Design review of an antibody Fv against a Bacteroidota acetyltransferase

Target acetyltransferase, possibly a single domain: MKCGANTLITDSDWHLEDARTGKPQPIVIEDNVWLGVNVTVLKGVRIGANSVIGAHSLVVKDIPANVIAAGNPCKVIKAL

Starting Fv: VH: DVQLQESGPSLVKPSQTLSLTCSVTGDSITSDTWSWIRKFPGNRLEYMGYVNFEGGTYYNPSLKSRISITRDTSKNQYYLDLNSVTTEDTATYYCANYLQGYWGQGTLVTVSA VL: DIVLTQSPATLSVTPGNSVSLSCRASQSGLIFVHWYQQKSHESPRLLIKASDDRASGIPSRFSGSGSGTDFTLSINSVETEDFGMYFCQQFLFMPPTFGGGTKLEIK

This is the structural model for those sequences.
């Protein structure tokens, strides 16, 4: 299945209040983040505000705000 | 410092498979995505494809049926196979990390009868 | 695919003078380019990362600018070792694509 731009694919495992067994590992994508085509963000990751993630990236750890990052695994290329 | 070096034959006959090796030093090939790029006579560059840190691949649709990229993590090497070559595949072949801007020295492969 | 058009194709300059090289993207969007120098029979050398960030070890006479669809590499006070080919490359969209190059040669 091809995902469009800004489509998030996640391996998240979180529990609703009624089925709680542990802490959720949410994905947090802050304001004004740009995600390229076919980006995957893993559970528990935060992507900081205004950051740009290139196409075909796998985000395995937090991305700071105000950067350009890309790759598999995703790495910071430049601060904005 | 990361260094990439291509190796393989400089002459390949039409209809054969072009096979190249990239040796990487200064980083593990399991820590990044690694690519093949070629430069044709006349300076046109073409992105060919990658192998990512998990061993997954991407191939430029223009080459999809002919290209295979593989790796050997124990040797810290990755490979290009391009099947069914013609004289139009004559080019300088580079291994590269295009996001970080690391390139090998390039190897000219001539396809000729 | 994103097409990058570089101009001029050839630029003749007397050492000591300054030049600007152009790279234009075929469509708008969030485009960033790497700039490379390539001398005959050598590997591409990264000069500028992501449009304006000079790579480690690159002399300050090289600078990059631009956004949107229009990007510029500037070389202040060209030196004799600067002659060669210059390419731009975009990397946020797949496949990555390259400009056709500008040849910088002695006038």
């Amino acid at each position: 299945m091809k995902c469009g731009a800004n489509t998030l694919i996640t391996d998240s495992d979180w529990h609703l209040e009624d089925a709680r067994t542990g802490k959720p590992q949410p994905i947090v994508i802050e304001d004004n983040v740009w995600l390229g085509v076919n980006v995957t963000v893993l559970k528990g990751v935060r992507i900081g505000a205004n950051s740009v993630i290139g196409a075909h990236s796998l985000v395995v750890k937090d991305i700071p705000a105000n950067v350009i990052a890309a790759g598999n695994p995703c790495k910071v290329i430049k601060a904005l | 410092d990361v260094q990439l070096q291509e190796s393989g034959p400089s002459l390949v006959k039409p209809s054969q498979t072009l096979s190249l090796t990239c040796s990487v030093t200064g980083d593990s090939i399991t820590s990044d995505t690694w690519s093949w790029i070629r430069k044709f006579p006349g300076n046109r560059l073409e992105y060919m494809g990658y192998v990512n840190f998990e061993g997954g691949t991407y191939y430029n649709p223009s080459l999809k049926s002919r290209i295979s990229i593989t790796r050997d993590t124990s040797k810290n090497q990755y490979y290009l196979d391009l099947n069914s070559v013609t004289t139009e595949d004559t080019a300088t072949y580079y291994c590269a990390n295009y996001l970080q801007g690391y390139w090998g020295q390039g190897t000219l492969v001539t396809v000729s009868a | 695919d994103i097409v990058l058009t570089q101009s001029p194709a050839t630029l003749s300059v007397t050492p000591g003078n300054s030049v600007s090289l152009s790279c234009r993207a075929s469509q708008s969007g969030l485009i960033f380019v790497h700039w490379y120098q390539q001398k005959s029979h050598e590997s591409p050398r990264l000069l500028i990362k992501a449009s304006d960030d000079r790579a480690s070890g690159i002399p300050s006479r090289f600078s990059g600018s631009g956004s949107g669809t229009d990007f510029t590499l500037s070389i202040n006070s060209v030196e004799t070792e600067d002659f060669g080919m210059y390419f731009c490359q975009q990397f946020l969209f797949m496949p990555p694509t390259f400009g056709g190059g500008t040849k910088l040669e002695i006038k």

The site combined nonpolar target residues (W34, V52, L58, I68, A70, I77, L80) with polar H56 and N72 and two lysines, K75 and K78. The heavy chain mainly covered N72 and K75, and the light chain W34, V52, I68 and K78. Numbering is sequential along each chain, following no antibody scheme. Every structure and binding effect described here was computed, not measured. Each step was compared with the incumbent, the best design up to then.

Step 1. Heavy-chain Q to R at position 100 came with light-chain L to I at 30. Q100 had grazed target K75 and I77, while L30 lay against W34 and V52. Predicted binding dropped. I30 kept both contacts and light-chain L92 reached target I68, but R100 put a positive charge beside K75, making repulsion a plausible cause.

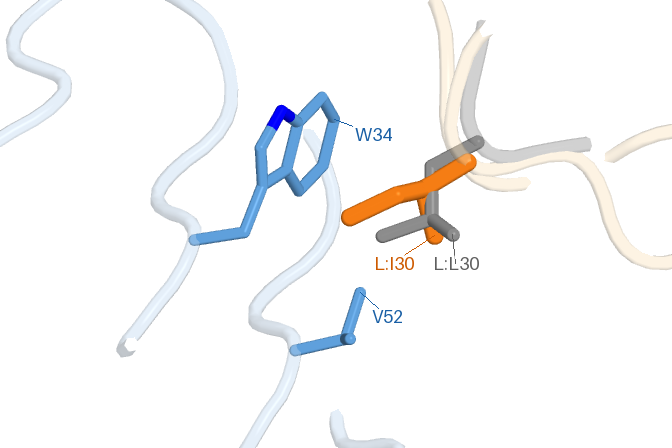
Light-chain L30I beside target W34 and V52, with the old side chain gray, the new one orange and target residues blue. In every panel, a dashed line is a polar contact in that particular model; only those that persist from model to model count as bonds in the text.

Step 2. The light-chain swaps were A to D at position 50 and M to E at 94. A50 had touched target K78, with a backbone hydrogen bond, and M94 had rested on A55 and H56. Modelling suggested far poorer binding. No reliable pose emerged, though either carboxylate may have been costly to bury.

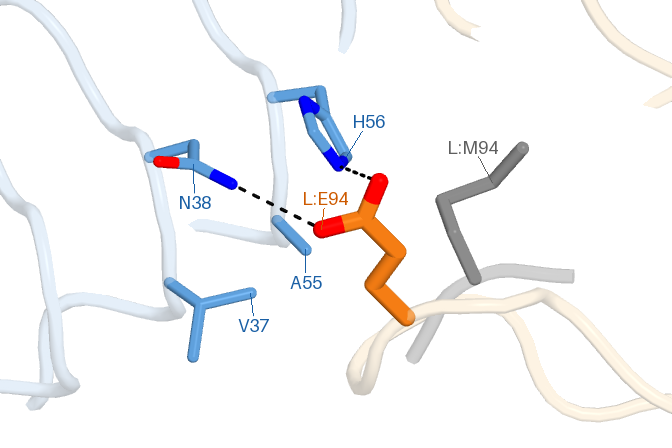
Light-chain M94E with target V37, N38, A55 and H56.

Step 3. Heavy-chain L to D at position 99 accompanied light-chain D to E at 53. L99 had sat on target A70 and I77, and D53 against K78. The variant was predicted to be strongly affinity-lowering. It could not be placed confidently. The likelier culprit was D99, which brought charge to a nonpolar patch.

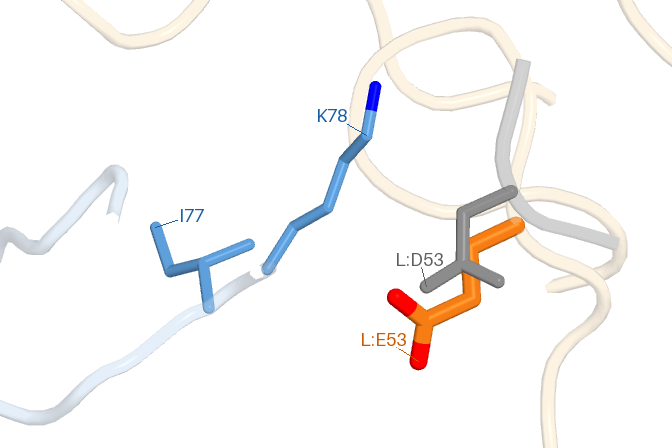
Light-chain D53E with target I77 and K78.

Step 4. The lone swap was heavy-chain T to Q at position 33, where threonine had hydrogen-bonded to the backbone of target N72. It raised predicted affinity, and the variant became the incumbent. Q33 kept that bond. Heavy-chain N52 gained a hydrogen bond to N72 and D32 settled against K75, while Y50 lost its bond to H56. Glutamine's longer reach may have let the loops sit more comfortably.

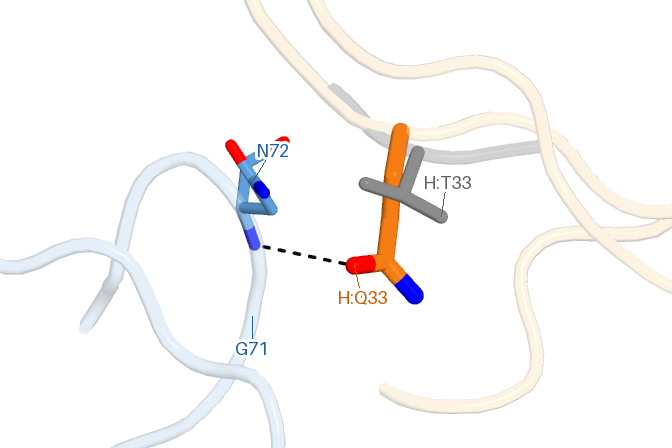
Heavy-chain T33Q with target G71 and N72.

Step 5. The heavy chain took F to E at position 53 and L to M at 99. F53 had covered target L58, N72 and P73, and L99 had met A70 and I77. Computed binding fell sharply. With no trustworthy pose, the reason was uncertain, but trading an aromatic ring for a charge seemed more disruptive than exchanging nonpolar side chains.

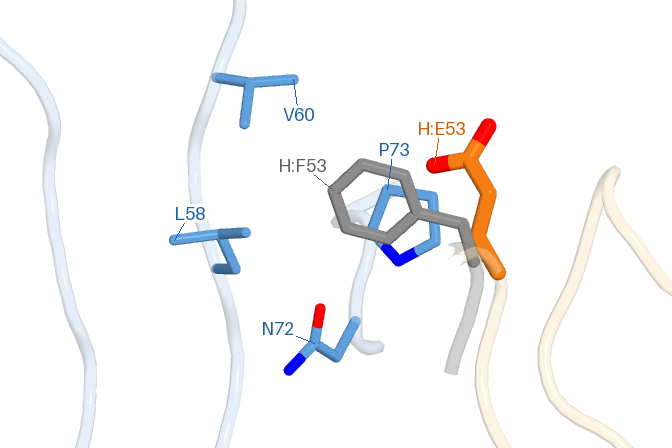
Heavy-chain F53E with target L58, V60, N72 and P73.

Step 6. Light-chain F to I at position 32 joined D to E at 53. F32 had spanned target I68 and L80, and D53 had touched K78. The prediction suggested essentially unchanged binding, so the incumbent stayed. I32 held I68 but lost L80, and E53 still met K78. Both swaps preserved chemical character, and the tolerance of E53 pointed further toward D99 in step 3.

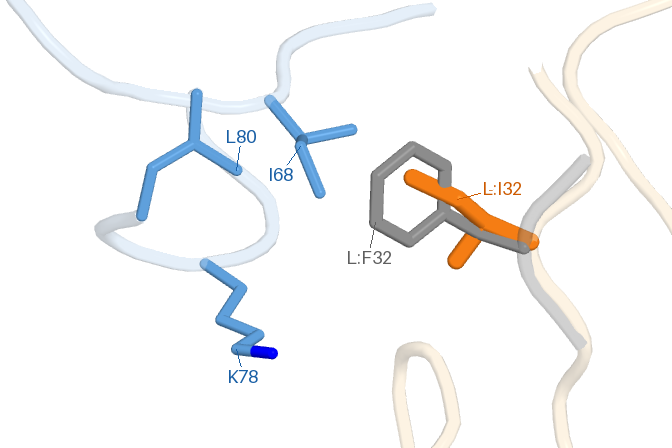
Light-chain F32I with target I68, K78 and L80.

Step 7. The heavy-chain swaps were D to Y at position 32 and E to M at 54. D32 had formed a salt bridge with target K75, whereas E54 had no stable contact. The pair was computed to be affinity-lowering. Y32 still touched K75, and M54 only brushed L58. Heavy-chain F53 gained a backbone bond to N72 as N52 lost its hydrogen bond there. Losing the salt bridge probably contributed.

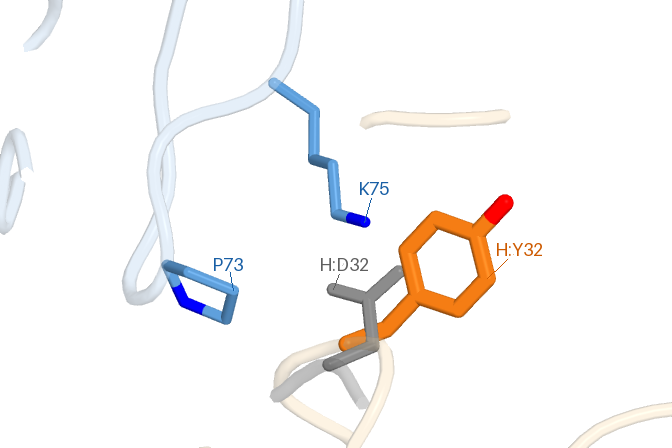
Heavy-chain D32Y with target P73 and K75.

Step 8. Heavy-chain N to K at position 52 came with light-chain K to Q at framework position 49. N52 had hydrogen-bonded to target N72, and K49 had skimmed I77 and K78. Together they left predicted affinity about level, and neither was kept. K52 touched N72 without the bond, but Q49 bonded to the I77 backbone and heavy-chain Q33 added a backbone bond to N72. Gains and losses may have cancelled.

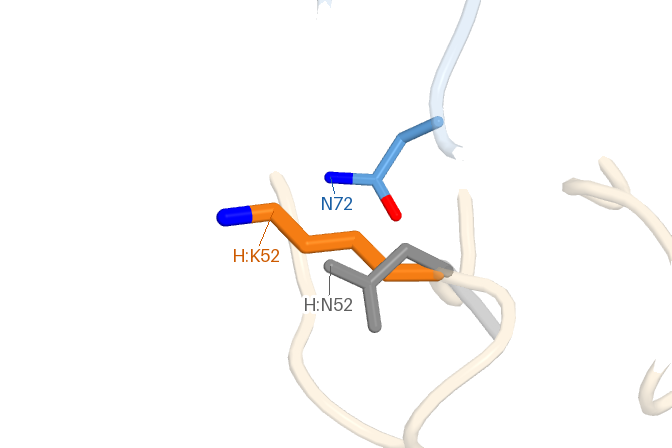
Heavy-chain N52K with target N72.

Step 9. The light chain took L to M at position 30 and F to Y at 93. Both old residues had leaned on target W34, with L30 also on V52. Predicted binding rose, and both swaps entered the incumbent. The contact partners were unchanged and so did not explain the gain. Flexible methionine or the added hydroxyl might have fitted better around the tryptophan.

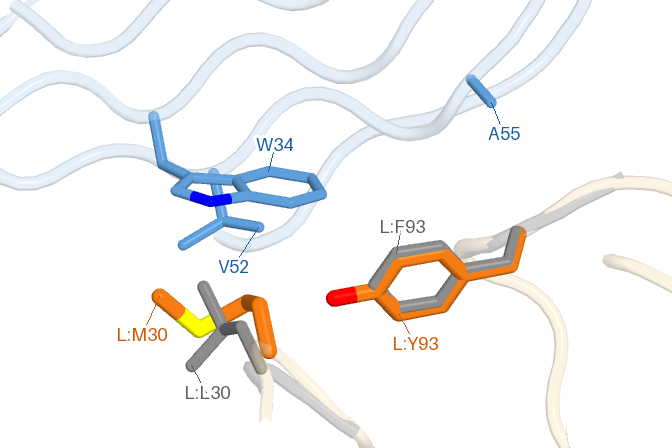
Light-chain L30M and F93Y with target W34, V52 and A55.

Step 10. Heavy-chain Q to S at position 33 accompanied light-chain M to E at 94. Q33 had bonded to the target's N72 backbone, and M94 had contacted A55 and H56. Modelling indicated much poorer binding. S33 still bonded to N72, and E94 hydrogen-bonded to N38 and H56, but E94 lost A55 and heavy-chain L99 lost I77. The new bonds perhaps failed to repay lost packing and charge burial, though neither swap was isolated.

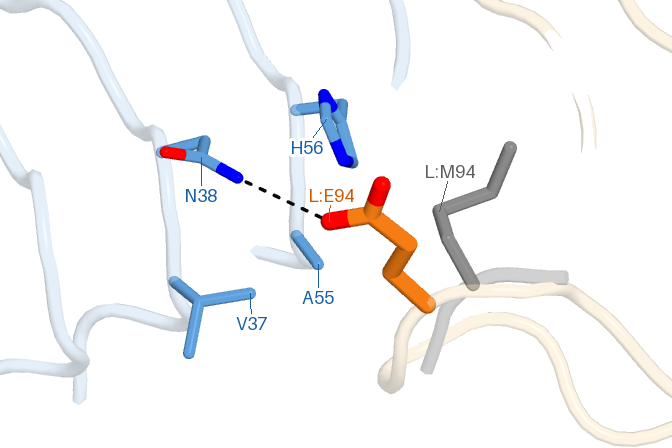
Light-chain M94E with target V37, N38, A55 and H56.

Step 11. Light-chain M to F at position 94 replaced the methionine lying on target A55 and H56. The swap was predicted to be roughly affinity-preserving and was not adopted. F94 contacted only H56. Losing A55 was evidently tolerable, which suggested that staying nonpolar mattered more here than exact shape.

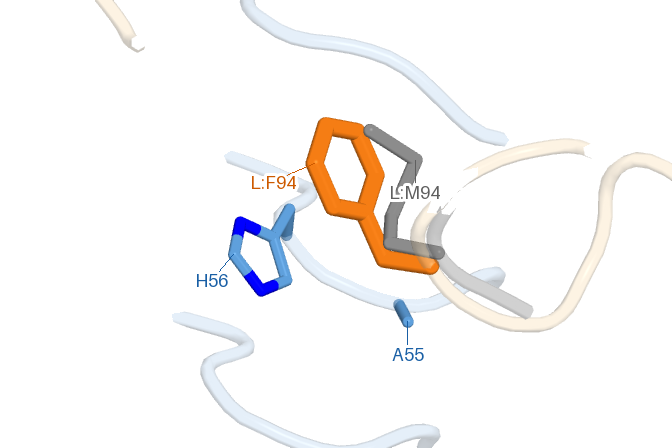
Light-chain M94F with target A55 and H56.

Step 12. Heavy-chain Q to N at position 33 shortened the side chain bonded to the target's N72 backbone. This lowered computed affinity. N33 made only glancing contact and lost the hydrogen bond. Since the smaller threonine and serine had both bonded there, the geometry of the polar group probably mattered as well as its reach.

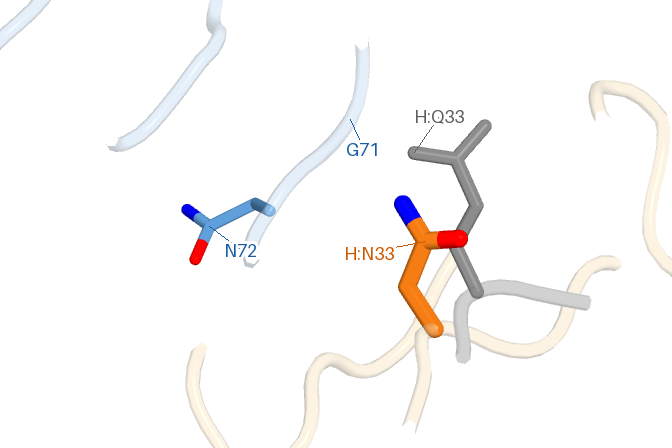
Heavy-chain Q33N with target G71 and N72.

Step 13. The heavy-chain swaps were N to S at position 52 and Y to W at 58. In the incumbent, N52 had rested on target N72 and Y58 on H56. Predicted binding rose, and both were carried forward. Each kept its partner, and heavy-chain F53 gained a backbone-to-backbone bond with N72. Serine may have let the loop approach, or tryptophan may have covered H56 better.

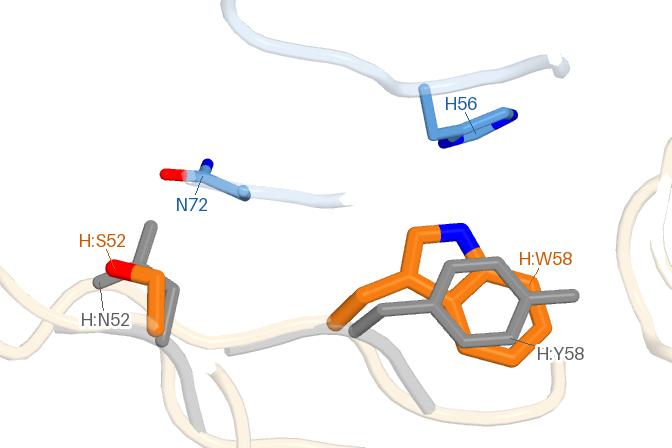
Heavy-chain N52S and Y58W with target H56 and N72.

Step 14. The light chain took F to E at position 32 and L to E at 92. F32 had covered target I68 and L80, while L92 had met V52 and G54 and shared a backbone bond with A55. The calculation suggested far weaker binding. No dependable pose was found, probably because two charges now faced a largely nonpolar surface.

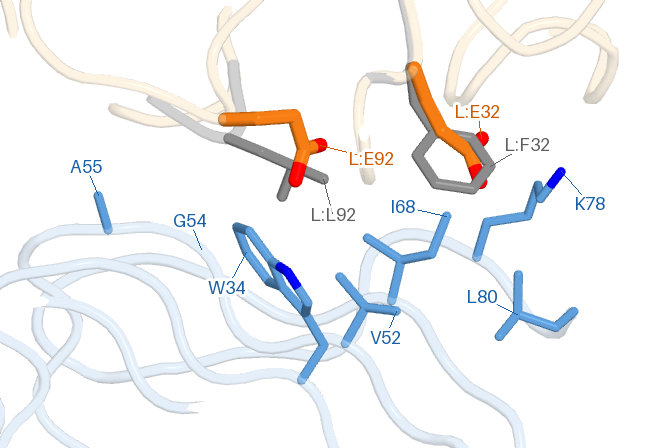
Light-chain L92E and F32E, laid onto the earlier design's pose, with target W34, V52, G54, A55, I68, K78 and L80.

Step 15. Heavy-chain D to S at position 32 came with light-chain D to F at 53. D32 had held the salt bridge to target K75, and D53 had lain against K78. The variant was predicted to be affinity-lowering. S32 hydrogen-bonded to K75, F53 touched K78, and light-chain K49 gained packing and a hydrogen bond at I77. These apparently could not offset removing acids from beside both lysines.

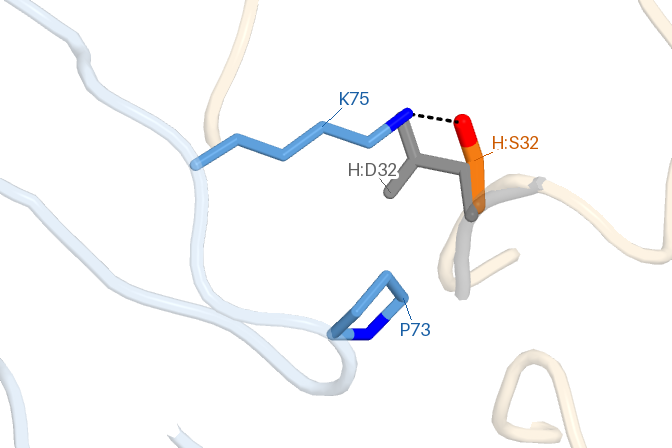
Heavy-chain D32S with target P73 and K75.

The best design was the incumbent from step 13, carrying heavy-chain Q33, S52 and W58 and light-chain M30 and Y93. Its modelled interface was confident, and its predicted binding was far better than the starting design's.

Final Fv: VH: DVQLQESGPSLVKPSQTLSLTCSVTGDSITSDQWSWIRKFPGNRLEYMGYVSFEGGTWYNPSLKSRISITRDTSKNQYYLDLNSVTTEDTATYYCANYLQGYWGQGTLVTVSA VL: DIVLTQSPATLSVTPGNSVSLSCRASQSGMIFVHWYQQKSHESPRLLIKASDDRASGIPSRFSGSGSGTDFTLSINSVETEDFGMYFCQQFLYMPPTFGGGTKLEIK

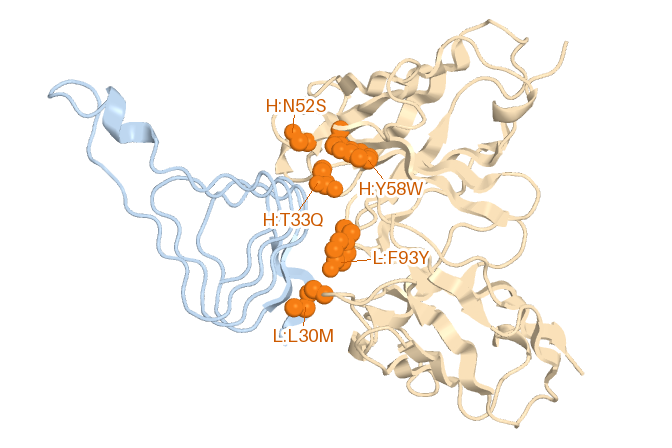
The whole final complex, with the target pale blue, the binder pale orange and side chains that differ from the start as orange spheres.

Overall, the predictions favored acids beside the target's lysines: heavy-chain D32 at K75, and light-chain D52 with an acidic 53 at K78. At target N72 they favored hydrogen bonds to the backbone, with heavy-chain Q33 the only gain isolated to one swap.

Elsewhere they favored nonpolar or aromatic cover. In the heavy chain, that meant F53 on target L58 and P73, W58 on H56, and L99 on A70 and I77. In the light chain, it meant M30 and Y93 on W34, F91 on I77, L92 on V52, F or I at 32 on I68, and M or F at 94 on H56. They argued against acids at these packing positions, positive charge near K75, and giving up the K75 salt bridge, although each warning rested on paired swaps.